# Reshaping a minibinder for an actinomycete ADP-ribose pyrophosphatase

The target is an ADP-ribose pyrophosphatase from Actinomycetes, a type of enzyme that splits ADP-ribose into AMP and ribose 5-phosphate. The site spans several strands and a neighboring helix, mixing aliphatic side chains with arginines and acidic residues.

Target sequence: MSADEPRWRWLSTREVHRGRVRIDADEVELPGGARTVYEVDRSAPFSVSTLVVLGGDVVLARQYRYPIDRWILDLPGGAGDPGEAPADAARRELEEELGLVADELTPLHVFAMNPGRSVWKTHVFLATAVRRGHAATDDPAEQVRSVRLPLAELDRLIAEGEILDSALLVARTMAAAKGLLPPVGI

Starting binder: KRKVSLLDLVTFYYLKKSDDDIFDDSDDYDEEDYYEDGKRYLKERYGDDYDESDLLDFLESLK

Computed backbone of the complex, before any changes:
Amino acid sequence: MSADEPRWRWLSTREVHRGRVRIDADEVELPGGARTVYEVDRSAPFSVSTLVVLGGDVVLARQYRYPIDRWILDLPGGAGDPGEAPADAARRELEEELGLVADELTPLHVFAMNPGRSVWKTHVFLATAVRRGHAATDDPAEQVRSVRLPLAELDRLIAEGEILDSALLVARTMAAAKGLLPPVGI
Amino acid sequence: KRKVSLLDLVTFYYLKKSDDDIFDDSDDYDEEDYYEDGKRYLKERYGDDYDESDLLDFLESLK
Repeated sequence: MSADEPRWRWLSTREVHRGRVRIDADEVELPGGARTVYEVDRSAPFSVSTLVVLGGDVVLARQYRYPIDRWILDLPGGAGDPGEAPADAARRELEEELGLVADELTPLHVFAMNPGRSVWKTHVFLATAVRRGHAATDDPAEQVRSVRLPLAELDRLIAEGEILDSALLVARTMAAAKGLLPPVGI
Repeated sequence: KRKVSLLDLVTFYYLKKSDDDIFDDSDDYDEEDYYEDGKRYLKERYGDDYDESDLLDFLESLK
């Protein structure tokens, strides 16, 4: 380990862009006194993702991700609101996207999806007891389909490199590591 | 011809199996119905640039 791991010193923040994302430019002082500008994504206080288990299967979201031009399978979830508890955000997103209600959520992990740019962490939950809720949103940009598939099929997709959602990979890994789901099958 | 991805085959199959109700655990598999719908699904994504044997091989692997 390095004998000296100094932190950088924040000097100021300037908003560069505000829209669906918030980009700030932070002036910082490096060790040794040099100053530079670091662009930081402060769009959300946190995000959430939930791995849903139903009868030995998993329930995933089928979504189009415009930036990568792909329909993928991922976890239901999204950005939290300021002041919202992560578990409350996870319940809200699960009902909005998939129309499911989870009375209990088990925390699996908290991780930084993009620490070189973004300030927030993603809170990952497991839900093993879900029931029907109200209909999902009718917002066209929020159009999401539920896909229920065996855990073994998810594991096959992982082994074949077909899963692009980091939160889904984290959730599967941590649920297995904690003994809450079987080990990843091969 | 483009190789049909495992993701597209699995997604098609399990979307059709649930028939918009993930709580319905019935197993009403009809191989010809899945094949015809699978061709339609894949044509929407690949046009004519895919080999139907990828679909057939996948459905056979589920037996």

The 63-residue binder faces the site with its first helix and the loop that follows, with its second helix at the edge. All structures and binding changes here are computed predictions, not observations. Each mutant is built on the running best and compared with it. Swapped residues always belong to the binder, and the partners they touch to the target.

## 1. Positions 16, 18 and 41

The first mutant swaps Lys16 to Met, Ser18 to Gly and Tyr41 to Phe. Only Tyr41 reaches the target, grazing Arg62. It ranks far worse and cannot be placed reliably. The old contacts do not explain this, though glycine may loosen the first helix.

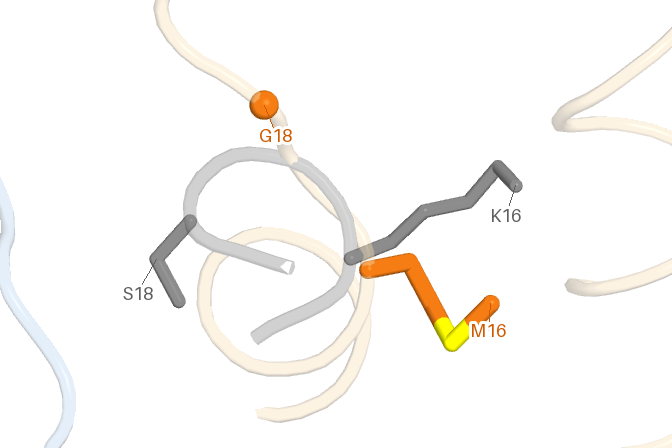
Ser18 to Gly and Lys16 to Met, overlaid on the earlier pose, with old side chains gray and new ones orange; target residues, blue in these close-ups, are too distant to appear. These views use one predicted model apiece and draw its polar contacts as dashes; the text follows the consensus of the predictions, so the two can differ.

## 2. Positions 22 and 23

Ile22 to Val and Phe23 to Ile alter the loop. Both old residues touch target Leu54 and Leu100; Ile22 also meets Val59 and Arg148, and Phe23 meets Arg131 and Arg132. The pair is predicted to weaken binding. Backbone hydrogen bonds tie both new residues to Arg148, but neither reaches Leu54, suggesting that smaller side chains underfill this patch.

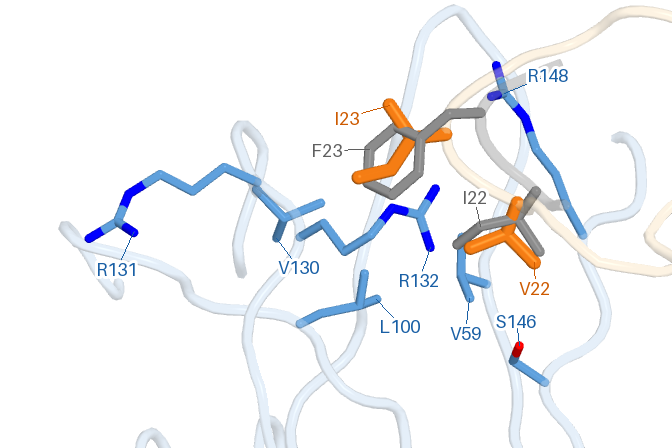
Ile22 to Val and Phe23 to Ile, with target Val59, Leu100, Arg132 and Arg148.

## 3. Positions 5, 6 and 23

Here the swaps are Ser5 to Met, Leu6 to Ile and Phe23 to Tyr. Ser5 brushes target Glu162, Leu6 rests against Arg156, Leu157, Glu160 and Glu162, and Phe23 covers the leucine patch. The mutant is predicted to bind far worse, with no dependable placement. A hydroxyl among leucines or altered branching at position 6 could be responsible.

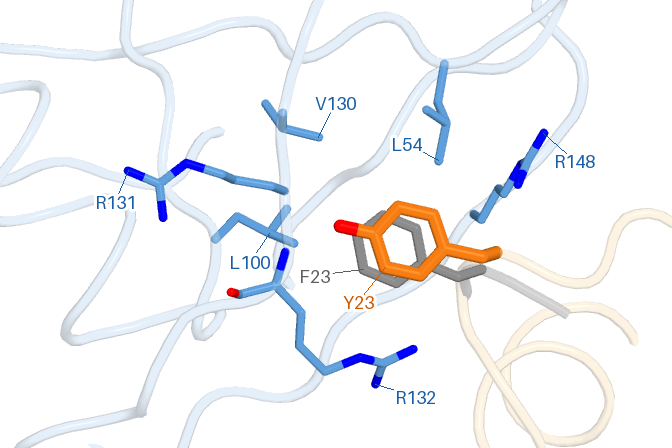
Phe23 to Tyr, with target Leu54, Leu100, Arg131 and Arg132.

## 4. Positions 6, 8, 20 and 23

Leu6 to Glu and Phe23 to Leu change those same hydrophobic contacts, while Asp8 to Glu and Asp20 to Ala change salt bridges to target Arg62 and Arg145, respectively. The result ranks worse. Glu6 pairs with Arg156 but sits near the like-charged Glu153, both old bridges vanish, and Leu23 misses Leu54. The losses plausibly outweigh the new ion pair.

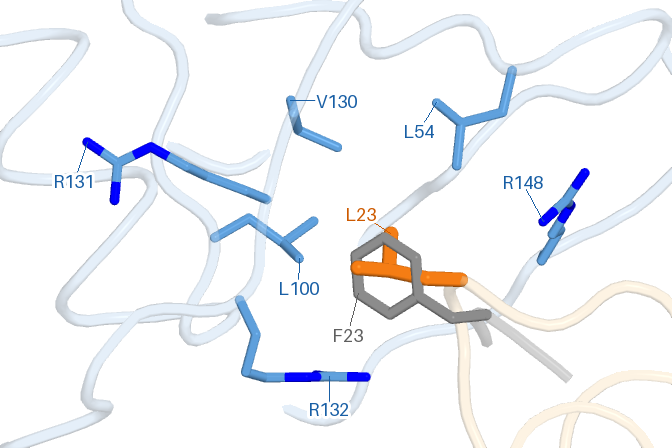
Phe23 to Leu, with target Leu54, Leu100, Arg131 and Arg132.

## 5. Positions 15, 23 and 41

This mutant combines Leu15 to Phe, Phe23 to Glu and Tyr41 to Arg. Leu15 lies against target Arg145 and Val147, Phe23 on the leucine patch, and Tyr41 beside Arg62. Predicted binding is far worse, and the pose is uncertain. A carboxylate among leucines and an arginine facing another arginine are both suspects.

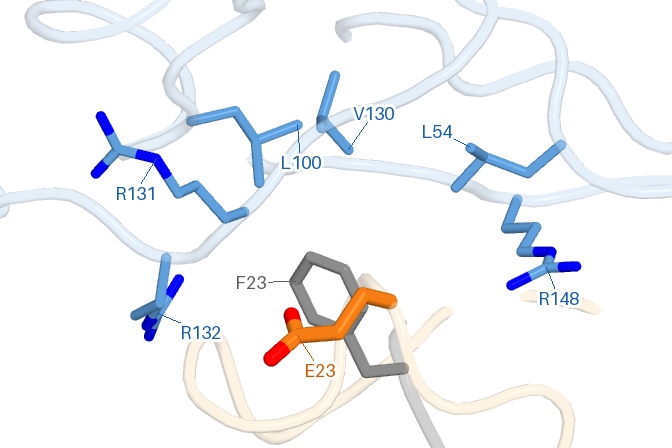
Phe23 to Glu, with target Leu54, Leu100, Arg131 and Arg132.

## 6. Positions 7 and 19

Next come Leu7 to Val and Asp19 to Asn. Leu7 touches target Leu73, Leu157 and Glu162; Asp19 has no lasting partner. The mutant is predicted to bind better and becomes the running best. Val7 keeps those neighbors and adds a backbone hydrogen bond to Glu162, while Asn19 stays free. The shorter side chain may seat the helix more closely, though neither swap is tested alone.

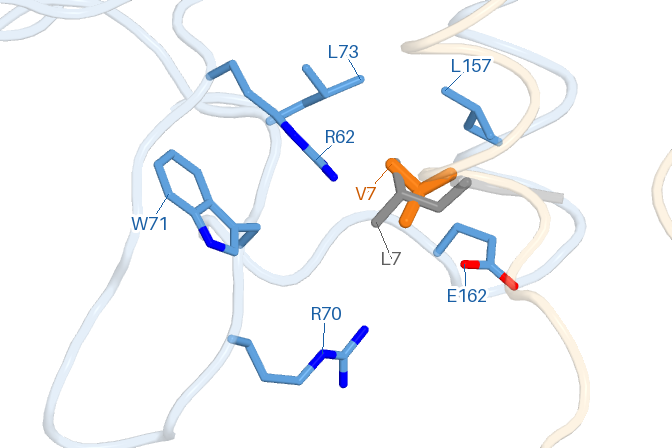
Leu7 to Val, with target Leu73, Leu157 and Glu162.

## 7. Positions 6, 8 and 21

Leu6 to Val shortens the residue against the target helix. Asp8 to Asn and Asp21 to Asn neutralize the partners of Arg62 and Arg132. Together they rank far worse. Val6 only skims its neighbors, Asn8 holds Arg62 by a hydrogen bond, Asn21 hardly reaches Arg132, and binder Val7 loses its backbone bond. Packing and charge pairing appear to erode together.

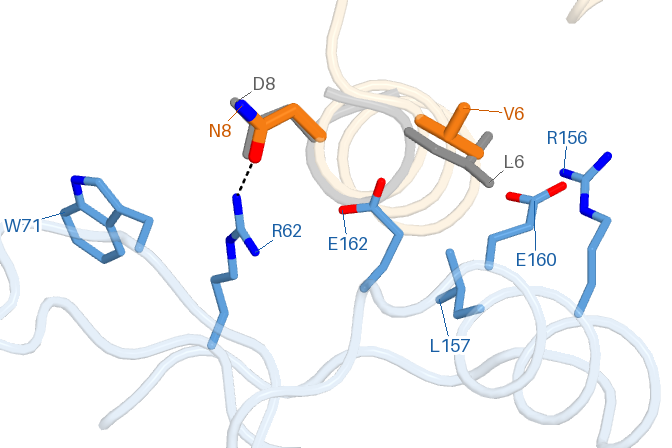
Leu6 to Val and Asp8 to Asn, with target Arg62, Arg156, Leu157 and Glu162.

## 8. Positions 7, 13, 37 and 63

Val7 to Arg comes with Tyr13 to Leu, Asp37 to Glu and Lys63 to Arg. Only Val7 is at the interface, between target Leu73 and Leu157. The set is predicted to weaken binding greatly and yields no trustworthy complex. A long, charged side chain in that hydrophobic space is the likeliest cause.

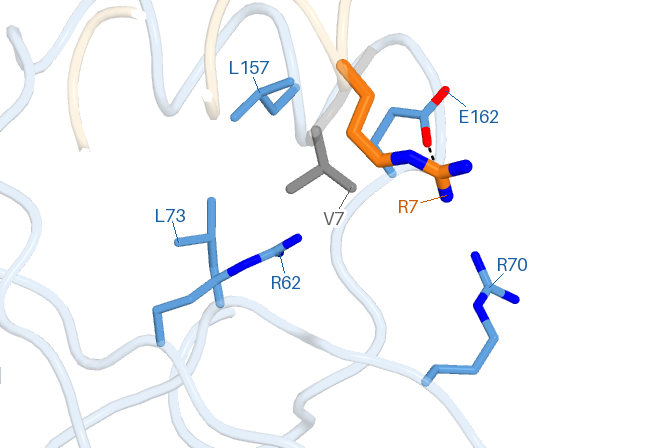
Val7 to Arg, with target Arg62, Leu73, Leu157 and Glu162.

## 9. Positions 7 and 10

Val7 to Glu and Val10 to Arg replace valines that share target Leu157, with Val10 also touching Glu153. This mutant ranks far worse, without a settled pose. Covering Leu157 with charges is probably costly, and Glu7 would also face Glu162.

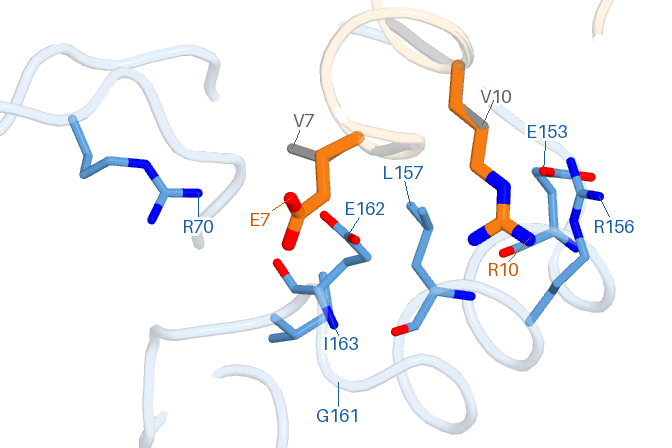
Val7 to Glu and Val10 to Arg, overlaid on the earlier pose, with target Glu153, Leu157 and Glu162.

## 10. Positions 21, 23 and 45

The swaps are Asp21 to Ser, Phe23 to Leu and Arg45 to His. Asp21 bridges to target Arg132, Phe23 covers Leu54 and Leu100, and Arg45 sits near Arg62 and Arg145. The mutant is predicted to bind worse. His45 finds Trp71, but Ser21 and Leu23 both lose the target. Releasing the loop may cost more than relieving the repulsion returns.

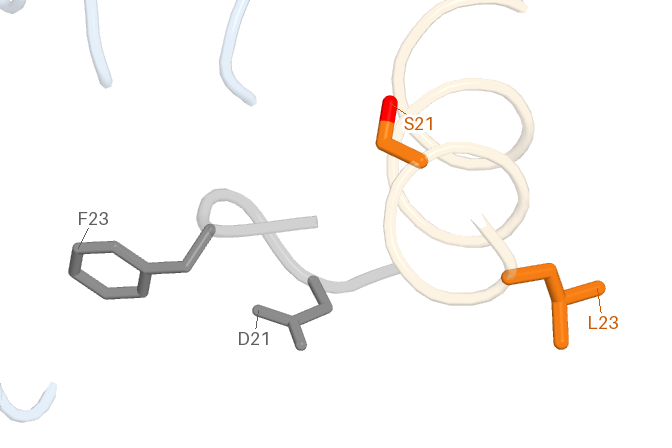
Phe23 to Leu and Asp21 to Ser, with the old binder overlaid on the new pose and no target residue near enough to draw.

## 11. Positions 5, 32 and 45

Arg45 to Gln changes the residue near those target arginines, alongside Ser5 to Ala, which brushes Glu162, and Glu32 to Asp, which has no partner. The combination ranks better and takes over as the running best. Gln45 lies against Trp71, and binder Tyr41 now hydrogen-bonds to Arg62. Positions 5 and 32 add little contact, so removing the repulsion is the likeliest explanation.

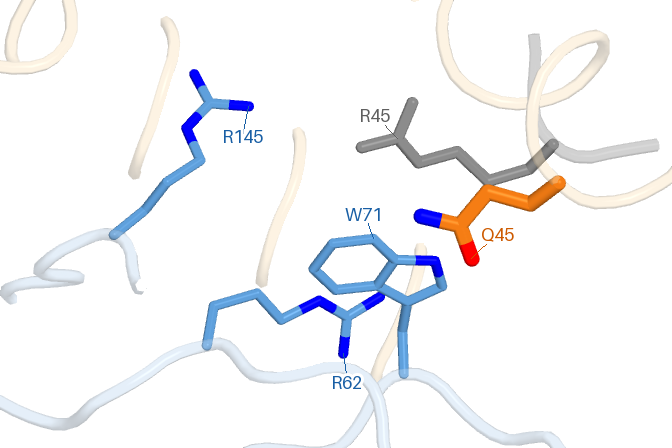
Arg45 to Gln, with target Arg62, Trp71 and Arg145.

## 12. Positions 20 and 22

Asp20 to Gly replaces the partner of target Arg145, and Ile22 to Pro the residue against Val59, Leu100, Ser146 and Arg148. Predicted binding is about the same, so the running best stays. The salt bridge goes and Pro22 loses Leu100, but the backbone bond to Arg148 survives. The bridge may be dispensable, unless proline compensates by stiffening the loop.

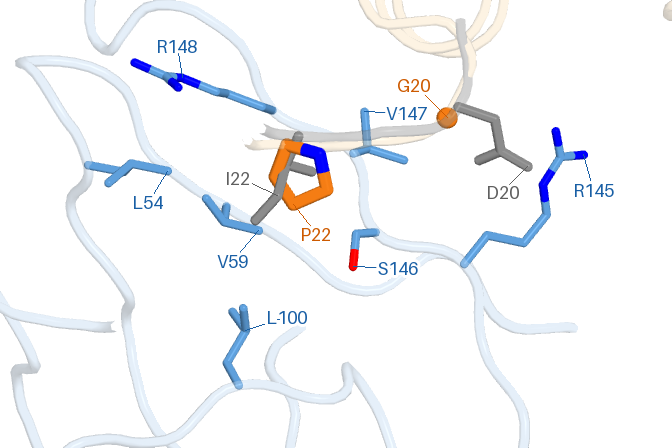
Ile22 to Pro and Asp20 to Gly, with target Val59, Leu100, Arg145 and Arg148.

## 13. Positions 7, 22, 23 and 45

Val7 to His, Ile22 to Gln and Phe23 to Lys alter the contacts with the target's leucines, and Gln45 to Trp the one with Trp71. The mutant ranks far worse and finds no convincing pose. Making both hydrophobic anchors polar probably accounts for it, though the bulky tryptophan could contribute.

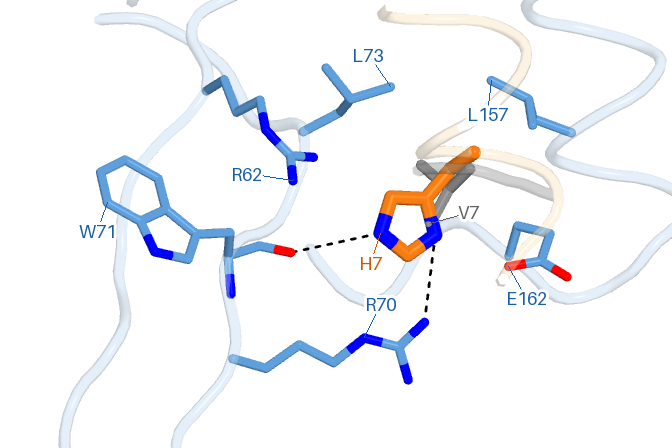
Val7 to His, with target Leu73, Leu157 and Glu162.

## 14. Positions 7, 8, 15 and 23

This set is Val7 to Ile, Asp8 to Glu, Leu15 to Ala and Phe23 to His. The old residues meet target Leu73, Arg62, Val147 and Leu100, respectively. It is predicted to bind far worse, and its placement is unreliable. Ala15 and His23 give up hydrophobic surface, so the milder swaps cannot be judged.

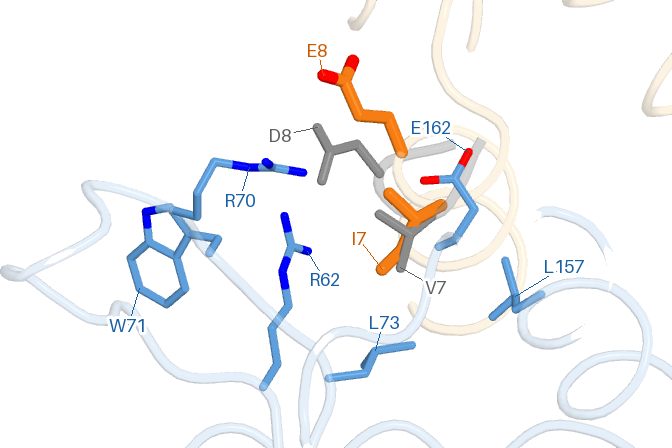
Val7 to Ile and Asp8 to Glu, with target Arg62, Leu73, Leu157 and Glu162.

## 15. Positions 7 and 20

Val7 to Gly removes the side chain between target Leu73 and Leu157, and Asp20 to Asn neutralizes the partner of Arg145. The swaps are predicted to weaken binding. Gly7 keeps only the backbone bond to Glu162, and Asn20 is unpaired. Since mutant 12 tolerates losing that bridge, the missing valine is the stronger suspect.

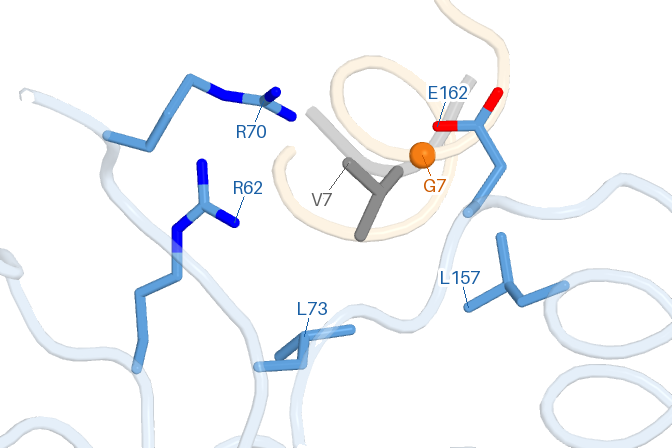
Val7 to Gly, with target Leu73, Leu157 and Glu162.

## 16. Positions 7, 19 and 45

Val7 to Leu, Asn19 to Asp and Gln45 to Arg restore starting residues. Val7 is bonded to target Glu162, Asn19 is free, and Gln45 touches Trp71. The mutant ranks far worse. Leu7 lacks the backbone bond and Arg45 again faces Arg62, while Asp19 takes over Arg145 from binder Asp20. This supports the readings of mutants 6 and 11 without separating them.

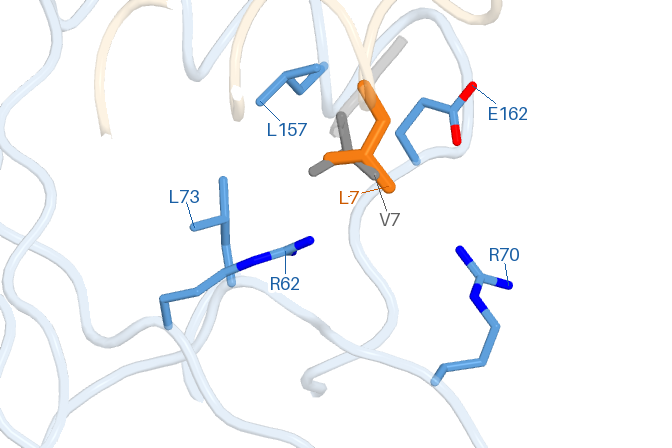
Val7 to Leu, with target Leu73, Leu157 and Glu162.

## 17. Positions 14, 20, 31 and 50

Tyr14 to Arg changes a residue lying on target Leu149, Pro150 and Glu153. With it come Asp20 to Gly, at the Arg145 bridge, and Glu31 to Ile and Tyr50 to Phe, both without partners. The mutant is predicted to bind better and is the new running best.

Arg14 stays against Leu149 and Pro150 and forms a salt bridge with Glu153. Binder Thr11 gains Leu73 and Val147, and binder Asp8 switches from Arg62 to Arg70. Arginine plausibly suits a spot that offers both nonpolar surface and an acid, though the other swaps may share the credit.

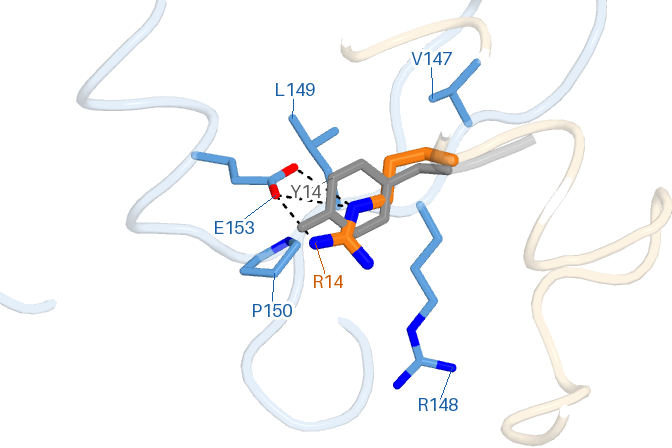
Tyr14 to Arg, with target Leu149, Pro150 and Glu153.

## 18. Positions 5, 6, 41 and 45

The swaps are Ala5 to Ser, Leu6 to Glu, Tyr41 to Phe and Gln45 to Arg. Ala5 grazes target Arg70 and Glu162, Leu6 lies along the target helix, and Tyr41 hydrogen-bonds to Arg62. Gln45 by now bonds to Arg70 and the backbone of Asp69 and Trp71. The mutant ranks far worse.

Glu6 pairs with Arg156 but approaches Glu160, Phe41 cannot make the hydroxyl's bond, and Arg45 trades its hydrogen bonds for a position near Arg62. Repulsion and lost polar contacts probably add up.

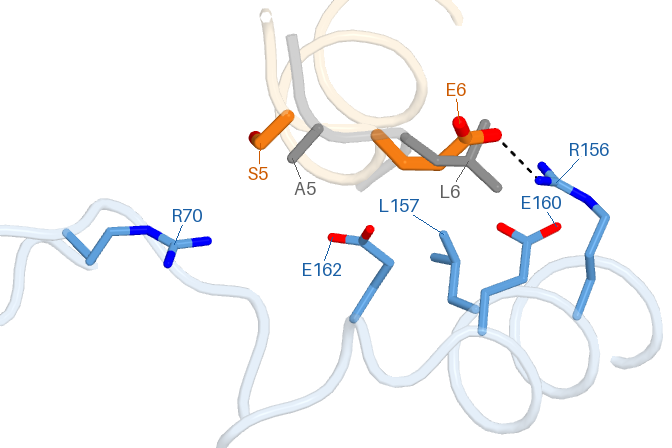
Leu6 to Glu and Ala5 to Ser, with target Arg156, Leu157, Glu160 and Glu162.

## The resulting binder

The best design is mutant 17, which also carries the swaps of mutants 6 and 11. It is predicted to bind far better than the start, with a confidently modelled interface.

Final binder: KRKVALVDLVTFYRLKKSNGDIFDDSDDYDIDDYYEDGKRYLKEQYGDDFDESDLLDFLESLK

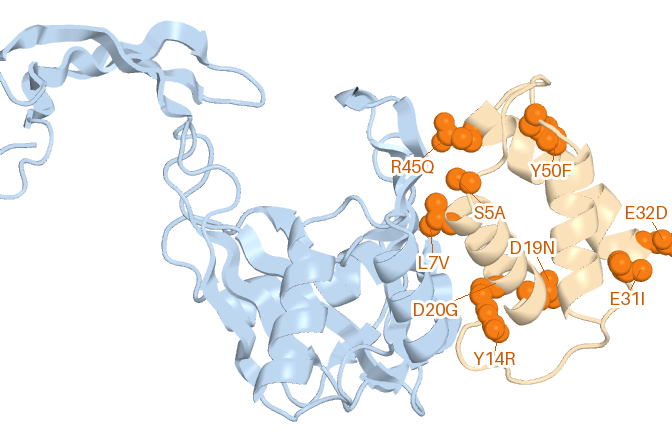
The final complex, target pale blue and binder pale orange, with side chains that differ from the start as orange spheres.

## What this target wants

The predictions favor two hydrophobic anchors. On the first helix, binder Leu6, Val7, Val10, Thr11 and Leu15 cover the surface around target Leu73, Val147 and Leu157, with a compact valine at position 7 and its backbone bonded to Glu162. In the loop, binder Ile22 and Phe23 cover target Leu54, Val59 and Leu100, with a backbone bond to Arg148. Proline appears tolerable at 22, whereas every mutant replacing Phe23 ranks lower, always alongside other swaps.

Around these anchors, the models favor matched polar partners: binder Arg14 for target Glu153, Asp8 for Arg70, Asp21 for Arg132, and Tyr41 and Glu44 for Arg62. Position 45 appears to suit a neutral hydrogen-bonding residue such as glutamine, while the acid at 20 seems optional.

The predictions argue against charging or stripping down the anchors, and against placing a positive side chain beside target Arg62. Because the swaps come in groups, each single-position preference remains an inference.